Side-chain preferences of a minibinder against a bacterial tRNA adenosine deaminase

A loop glutamate lying among largely nonpolar residues was the most distinctive feature of the site studied on the target, bacterial tRNA(adenine(34)) deaminase. A 92-residue minibinder was mutated against this site, and each variant was built on, and compared with, the running best. All structures and binding effects described here were computed, and none was measured experimentally.

Target sequence: MSISDQDTIYLRRALQLAREAERQANLPIGALICLDGTVIAEGKNSIWQPVVSLTRHAEMEALRVVPPHLWARSREMTLFTTLEPCLMCAGAILLHRIGRLVFGALDPYGGVGVTVQNLPAYFQEQFLLAEWSGPALPAECDPLYLRVRELVRAHG

Starting binder: MSEFEEEVHESVIEQYMNYDPLEGEEDPANYAASVYFFANLLRKAKKFGKKKGLSKEEVKEMMRDVFRKYSKVEDPDEIFEQFWEVFSVVLD

Backbone model:
């Protein structure tokens, strides 16, 4: 595996958040942010419950709760997410200048990877300044991606 | 196997080669995976090139050899050039 043992622990914690999100009738996607080996923020998908808000992605929820004074150290932060960030979340992550991303499942339909060469120059440069580690843990993360696909299709 | 290829084999190449796209998603999945493969190669190649005093063109050829050898995209040389045009500015 390309990710470290410590990275694996954090990605599995994000997987627990993903399962929690599904139990709450949302998409099974979880994220967290680490600094100095400590989890400083967590997020889970909540686009459908308790009220519909289609931008309440796991990554966005984690970003929203980072203690504000820690943003000065954004390049030392690592964001862990169970699914490759979408265009919106990737943009937010890059604007926050997070130094490293670890993601579980690749998302060929909604993930940012398929379109990086077509991003505006600013975001292409910011994409390269971040370190990207993924996909990872396919046995654990890929089934949740398939579950996301099923839930989105069923919802219409 | 070149010295660069040896250095990135476990950290970048094996990780990329272990990804299997889901049935029916092969083309977009292989393309997306190749973006991360290229980006990770470029990060390592920048550091390696600086250490060895390589020119931008020497870094390009070093990366192209590895990308061509391992990439799962249908046209790896064409895809490599597209990515290089966009991303190689980090070496300037």
């Amino acid at each position: 595996m390309s990710i470290s043992d410590q990275d694996t622990i954090y990605l599995r914690r994000a997987l627990q958040l993903a399962r929690e999100a599904e139990r709450q009738a949302n998409l099974p996607i979880g994220a967290l942010i680490c600094l100095d080996g400590t989890v400083i923020a967590e997020g889970k998908n909540s686009i459908w419950q308790p009220v519909v808000s289609l931008t309440r992605h796991a990554e966005m929820e984690a970003l929203r709760v980072v203690p504000p004074h820690l943003w000065a150290r954004s390049r030392e932060m690592t964001l862990f997410t169970t699914l490759e960030p979408c265009l919106m979340c990737a943009g937010a992550i890059l604007l926050h200048r997070i130094g490293r991303l670890v993601f579980g499942a690749l998302d060929p339909y909604g993930g940012v990877g398929v379109t990086v060469q077509n991003l505006p120059a600013y975001f292409q440069e910011q994409f390269l300044l971040a370190e990207w580690s993924g996909p990872a843990l396919p046995a654990e993360c890929d089934p949740l991606y398939l579950r996301v696909r099923e839930l989105v299709r069923a919802h219409g | 196997m070149s010295e660069f290829e040896e250095e990135v084999h476990e950290s970048v190449i094996e990780q990329y080669m272990n990804y299997d796209p889901l049935e029916g998603e092969e083309d977009p999945a292989n393309y997306a995976a190749s973006v991360y493969f290229f980006a990770n190669l470029l990060r390592k190649a920048k550091k390696f090139g600086k250490k060895k005093g390589l020119s931008k063109e020497e870094v390009k050829e070093m990366m192209r050899d590895v990308f061509r050898k391992y990439s799962k995209v249908e046209d790896p040389d064409e895809i490599f050039e597209q990515f290089w045009e966009v991303f190689s500015v980090v070496l300037d």

In the starting model, binder Tyr36, on helix 3, hydrogen-bonded to that glutamate, Glu84, and lay against target Phe103, Leu106, Gly113, Phe127 and Trp132. The preceding binder loop reached target Tyr145, Leu146 and Arg149, while helix 5 met target Val116 and Leu128.

The variant E14L/A32I/D77E was more likely to bind, by the model, and became the running best. Binder Ile32 retained alanine's contacts with target Leu106, Gly113 and Val114 and added Pro108, plausibly filling this nonpolar patch better. Binder Leu14 only grazed target Met1 and position 77 made no lasting contact, although the three mutations were not separated.

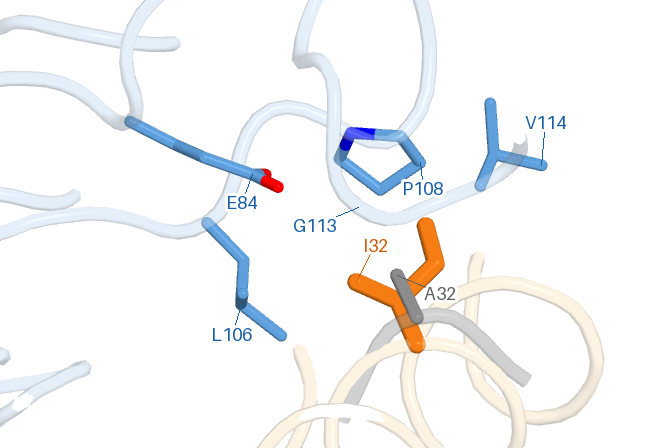
A32I beside target Leu106, Pro108, Gly113 and Val114, with the old side chain gray, the new one orange and target residues blue. The close-ups each come from a single predicted structure, whose polar contacts are dashed; the text follows the consensus of the predictions, so the two can differ.

With Q15A/L22D, the modelled interaction got weaker. Binder Gln15, on helix 2, had hydrogen-bonded to the target Gly134 backbone, which an alanine side chain cannot do. Loop residue Leu22 had rested on target Asp142, Tyr145 and Leu146, whereas aspartate scarcely reached Leu146, and binder Glu25 lost its hold on Tyr145 and Arg149.

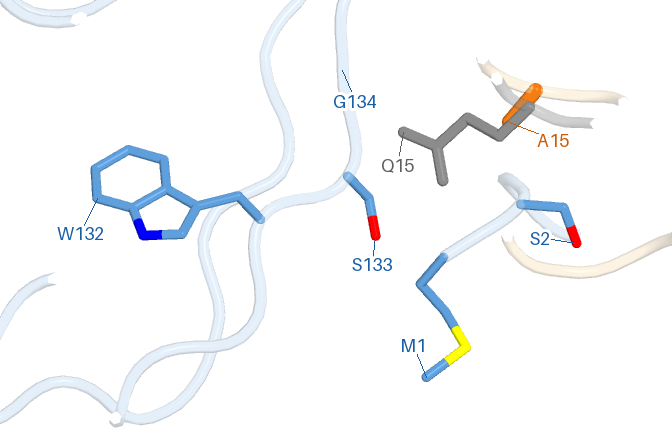
Q15A with target Ser2, Ser133 and Gly134.

L42Y/V86L was expected to hurt. On binder helix 3, tyrosine gave up the nonpolar contact between Leu42 and target Leu128. On helix 5, Leu86 added target Gln124 to its contact with Gln117, but binder Phe87 lost both glutamines, so the larger side chain may simply have displaced its neighbour.

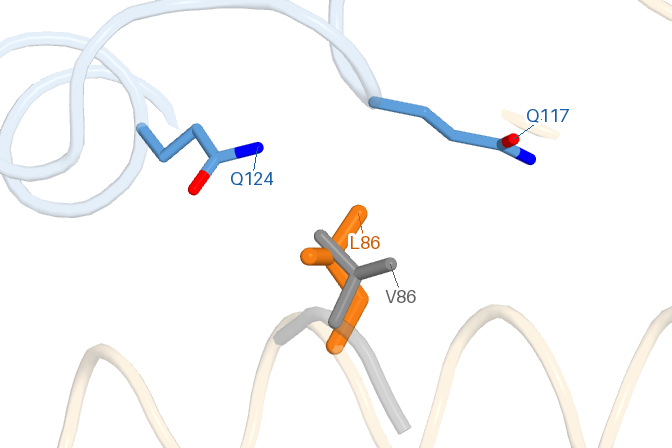
V86L with target Gln117 and Gln124.

L22F/E25F/R43I made binding much less likely, by the model. Binder Phe22 exchanged target Tyr145 for Pro143. Phe25 still lay on target Pro108 and Tyr145 but could not reproduce glutamate's hydrogen bond to Tyr145 or salt bridge to Arg149. Replacing binder Arg43 removed another salt bridge, to target Glu131, suggesting that nonpolar bulk was a poor substitute for these charge pairs.

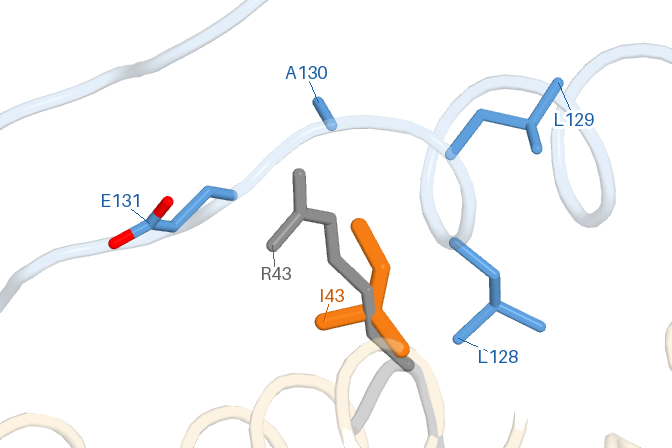
R43I with target Leu128, Ala130 and Glu131.

The modelled interaction also got much weaker with E25D/I32K. Aspartate kept the charge at binder position 25 but, one methylene shorter, held no stable target contact. Binder Lys32 formed a salt bridge with target Glu84 and a hydrogen bond to the Asp107 backbone, yet these may not have repaid the cost of placing a charge in a nonpolar patch.

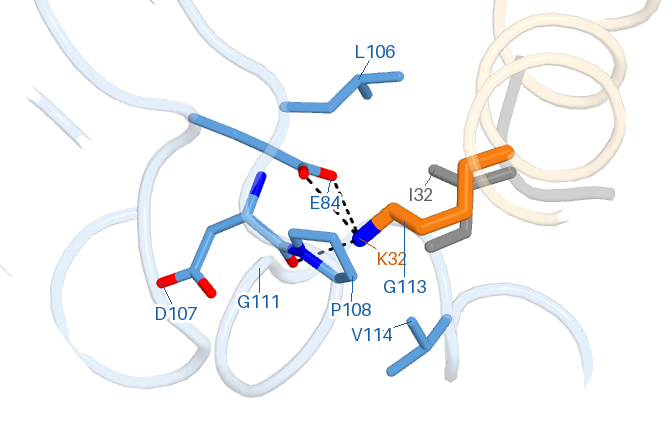
I32K with target Glu84, Leu106, Asp107 and Pro108.

P28V/A39P, both in helix 3, was expected to help and was carried forward as the running best. Binder Val28 sat on target Pro108 as proline had, while Pro39 gave up alanine's contact with Phe127 and only brushed Leu128. The binder's Asp20 backbone gained a hydrogen bond to target Asp142 and Tyr31 regained Val114, but Arg43 lost its salt bridge. These mixed changes did not clearly explain the gain.

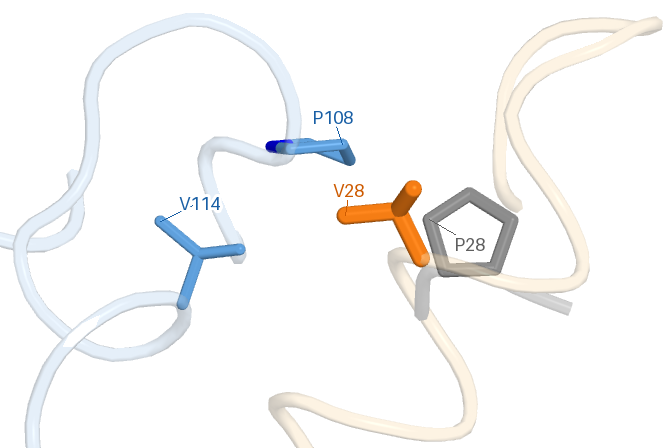
P28V with target Pro108 and Val114.

D20R/N40I/V90E was far less likely to bind, by the model. Despite its complementary charge, binder Arg20 hardly met target Asp142, and the backbone hydrogen bond disappeared. Binder Ile40 touched target Met1 in place of asparagine's bond to the Trp132 backbone. Binder Glu90 kept valine's contact with target Leu128 but brought a probably unfavorable charge to it.

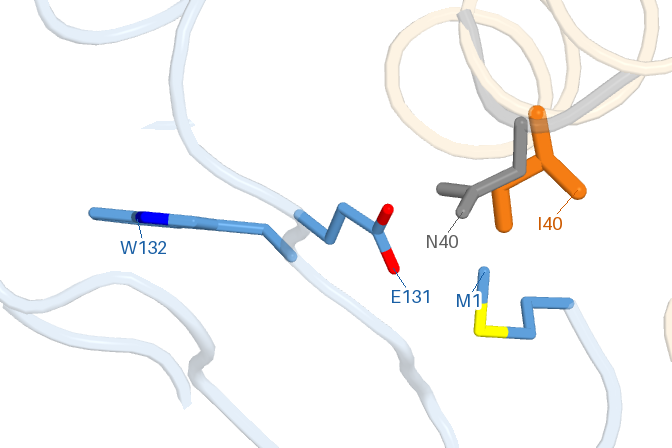
N40I with target Met1, Glu131 and Trp132.

V35I/N40E/V86S left the modelled interaction about the same, and the running best was retained. Binder Ile35 kept target Val116 and traded Gly113 for Gln117. Binder Glu40 hydrogen-bonded to the target backbone at Met1 and Ser2 instead of Trp132, but approached the like-charged Glu131. Binder Ser86 left target Gln124 and bonded to Gln117, which lost its bond to binder Tyr31. Gains and losses may have cancelled.

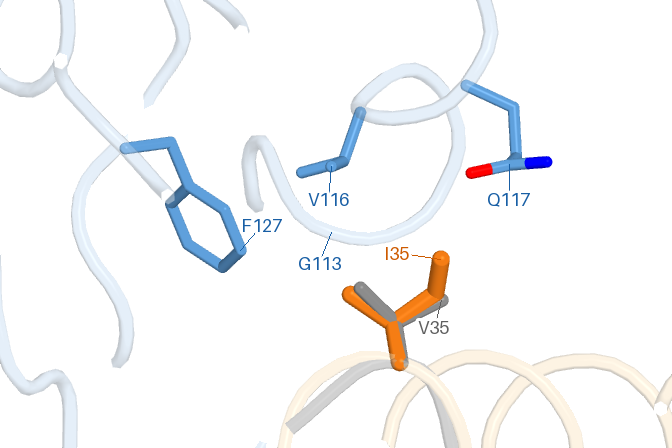
V35I with target Gly113, Val116 and Gln117.

Y19K/Y31F was expected to hurt considerably. In the binder loop, Lys19 kept tyrosine's contacts with target Leu106 and Pro135 and added a salt bridge to Asp142, but nearby Asp20, Leu22 and Glu25 each lost a contact, as though the ring had steadied the loop. Binder Phe31 still touched target Val114 and Gln117 but lacked the hydroxyl to bond with the latter.

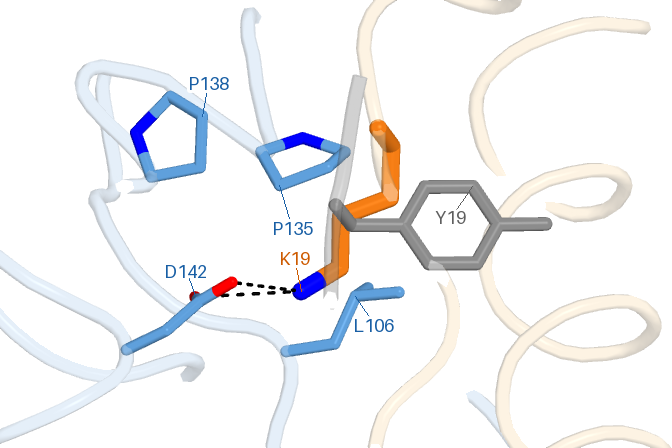
Y19K with target Leu106, Pro135 and Asp142.

Y16H/Y19L/I32V greatly weakened the modelled interaction. Binder Tyr16 had bonded to the target Trp132 backbone and lain on Gly134 and Pro135; histidine sustained none of this. Binder Leu19 lost target Leu106, and Val32 lost both Leu106 and Pro108. All three side chains were smaller, and probably covered too little of the surface.

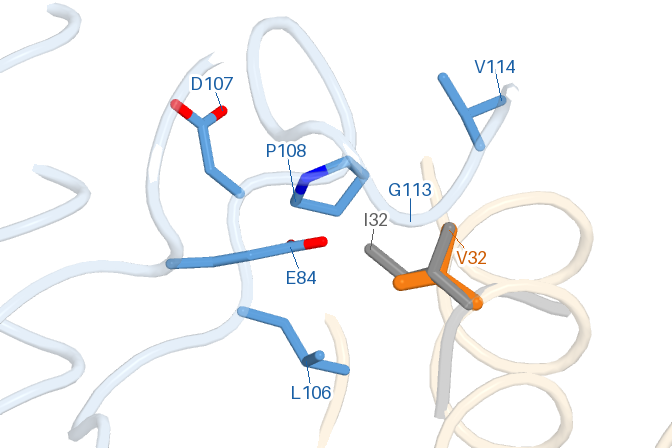
I32V with target Leu106, Pro108, Gly113 and Val114.

The model rated E10I/F83M/V86A as much less likely to bind. Binder position 10 gave up only a marginal contact with the target's N-terminus. On helix 5, Met83 largely lost phenylalanine's contact with target Gln117, and Ala86 shifted from Gln124 to Gln117. The distant binder loop also loosened, but these modest changes did not fully account for so large an effect.

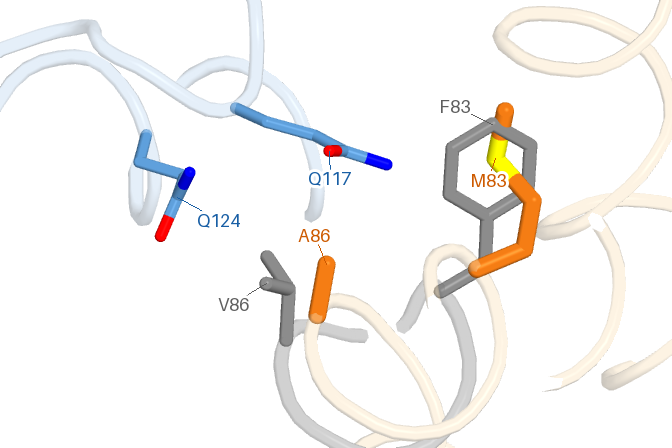
V86A and F83M with target Gln117 and Gln124.

Y31H/F83L/F87Y was expected to hurt badly, and no reliable complex was predicted. Binder Tyr31, Phe83 and Phe87 had together covered target Val114, Val116, Gln117 and Leu128. Shrinking two side chains and adding a hydroxyl to the third may have disrupted this aromatic group, though new contacts could not be assessed.

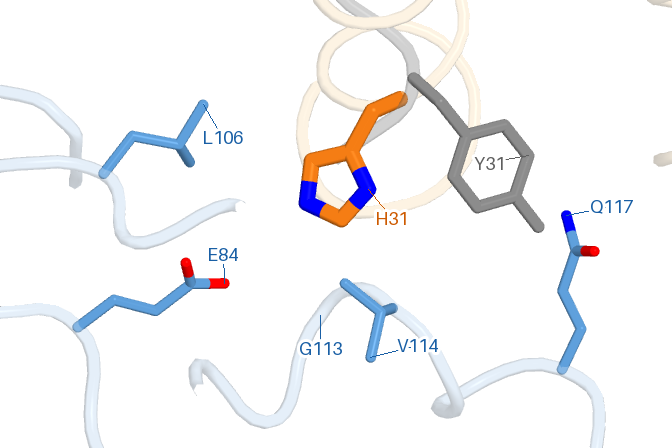
Y31H with target Val114 and Gln117.

For L14I/Y16F, the modelled interaction got weaker. Neither side chain at binder position 14 engaged the target consistently. Binder Phe16 lost the hydrogen bond to the target Trp132 backbone and also left Gly134 and Pro135, which suggested that the tyrosine hydroxyl had held the ring in place.

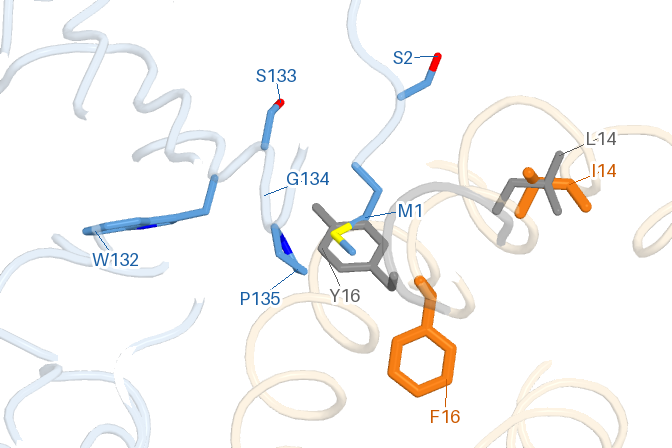
Y16F and L14I with target Met1, Trp132, Gly134 and Pro135.

Y36F/R43Y was much less likely to bind, by the model. Binder Phe36 preserved the ring's packing but lost the hydrogen bonds to target Glu84 and the Gly113 backbone, possibly leaving an enclosed carboxylate without a partner. Binder Arg43 had bonded to the target backbone at Leu128 and Ala130, whereas Tyr43 found no lasting contact. Either loss could have dominated.

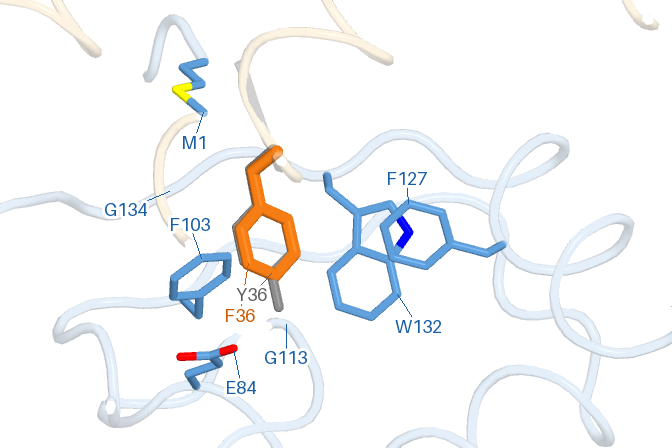
Y36F with target Glu84, Phe103, Gly113, Phe127 and Trp132.

A33K/Y36E was also expected to hurt severely, and the model could not place the binder with confidence. Glutamate at binder position 36 would remove the ring from its pocket and set a negative charge near target Glu84. Lysine would add bulk and charge where binder Ala33 had just skimmed target Leu106.

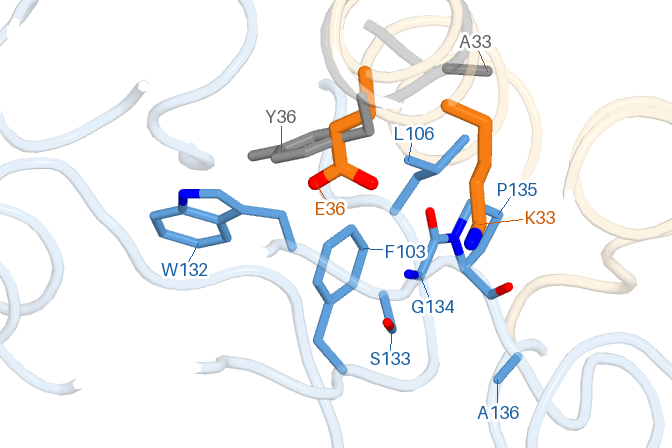
Y36E and A33K laid onto the earlier design's pose, with target Phe103, Leu106 and Trp132.

With L22M/E25R/R43Y, the modelled interaction got far weaker. Binder Met22 kept target Tyr145 but lost Leu146. Binder Arg25 lay on target Pro108 and Tyr109, without glutamate's bonds to Tyr145 and Arg149, the latter of which would repel it. Binder Tyr43 touched only target Met1 and again failed to replace arginine's backbone hydrogen bonds.

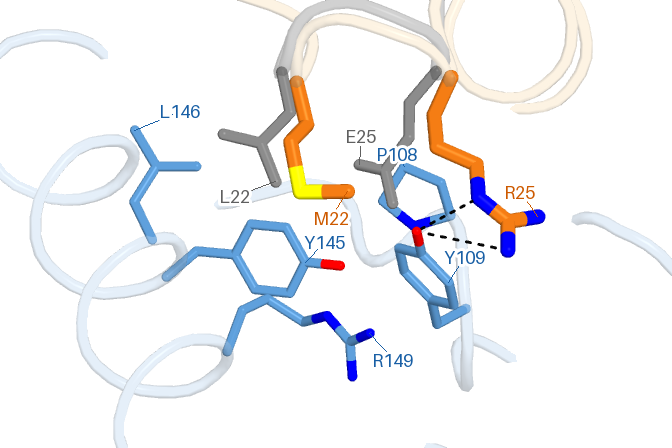
E25R and L22M with target Pro108, Tyr109, Tyr145, Leu146 and Arg149.

The best design overall carried E14L/P28V/A32I/A39P/D77E. It had a confidently predicted interface and was far more likely to bind than the starting design, by the model.

Final binder: MSEFEEEVHESVILQYMNYDPLEGEEDVANYIASVYFFPNLLRKAKKFGKKKGLSKEEVKEMMRDVFRKYSKVEDPEEIFEQFWEVFSVVLD

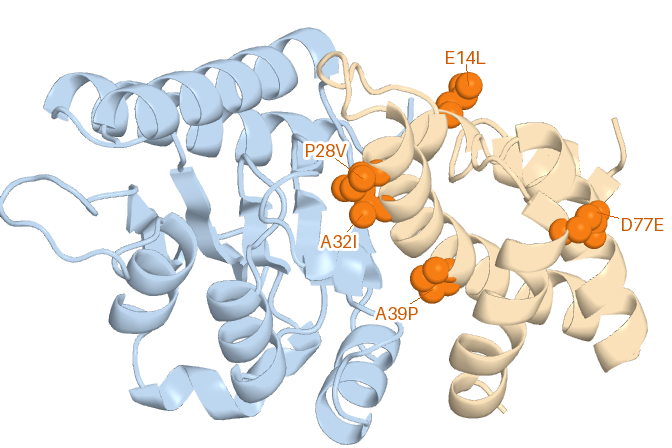
The whole final complex, with the target pale blue, the binder pale orange and side chains that differ from the start as orange spheres.

Because mutations were always combined, the preferences at single positions remained inferences. The predictions favored a nonpolar centre, with binder Ile32 on target Leu106, Pro108, Gly113 and Val114, and Tyr36 offering both a ring to the pocket and a hydroxyl to target Glu84. Around it they favored binder Tyr16 at the target Trp132 backbone, Tyr19 on Leu106 and Pro135, Leu22 on Tyr145 and Leu146, a glutamate at 25 long enough to reach Arg149, and Arg43 near Glu131 and the adjoining backbone. Aromatic side chains at binder positions 31, 83 and 87 suited the target surface around Val116, Gln117 and Leu128, while positions 35, 40 and 86 tolerated one joint substitution. The predictions disfavored stripping tyrosine hydroxyls, shrinking the nonpolar side chains that covered the target, and introducing charges at binder positions 19 or 32, even when a new salt bridge formed.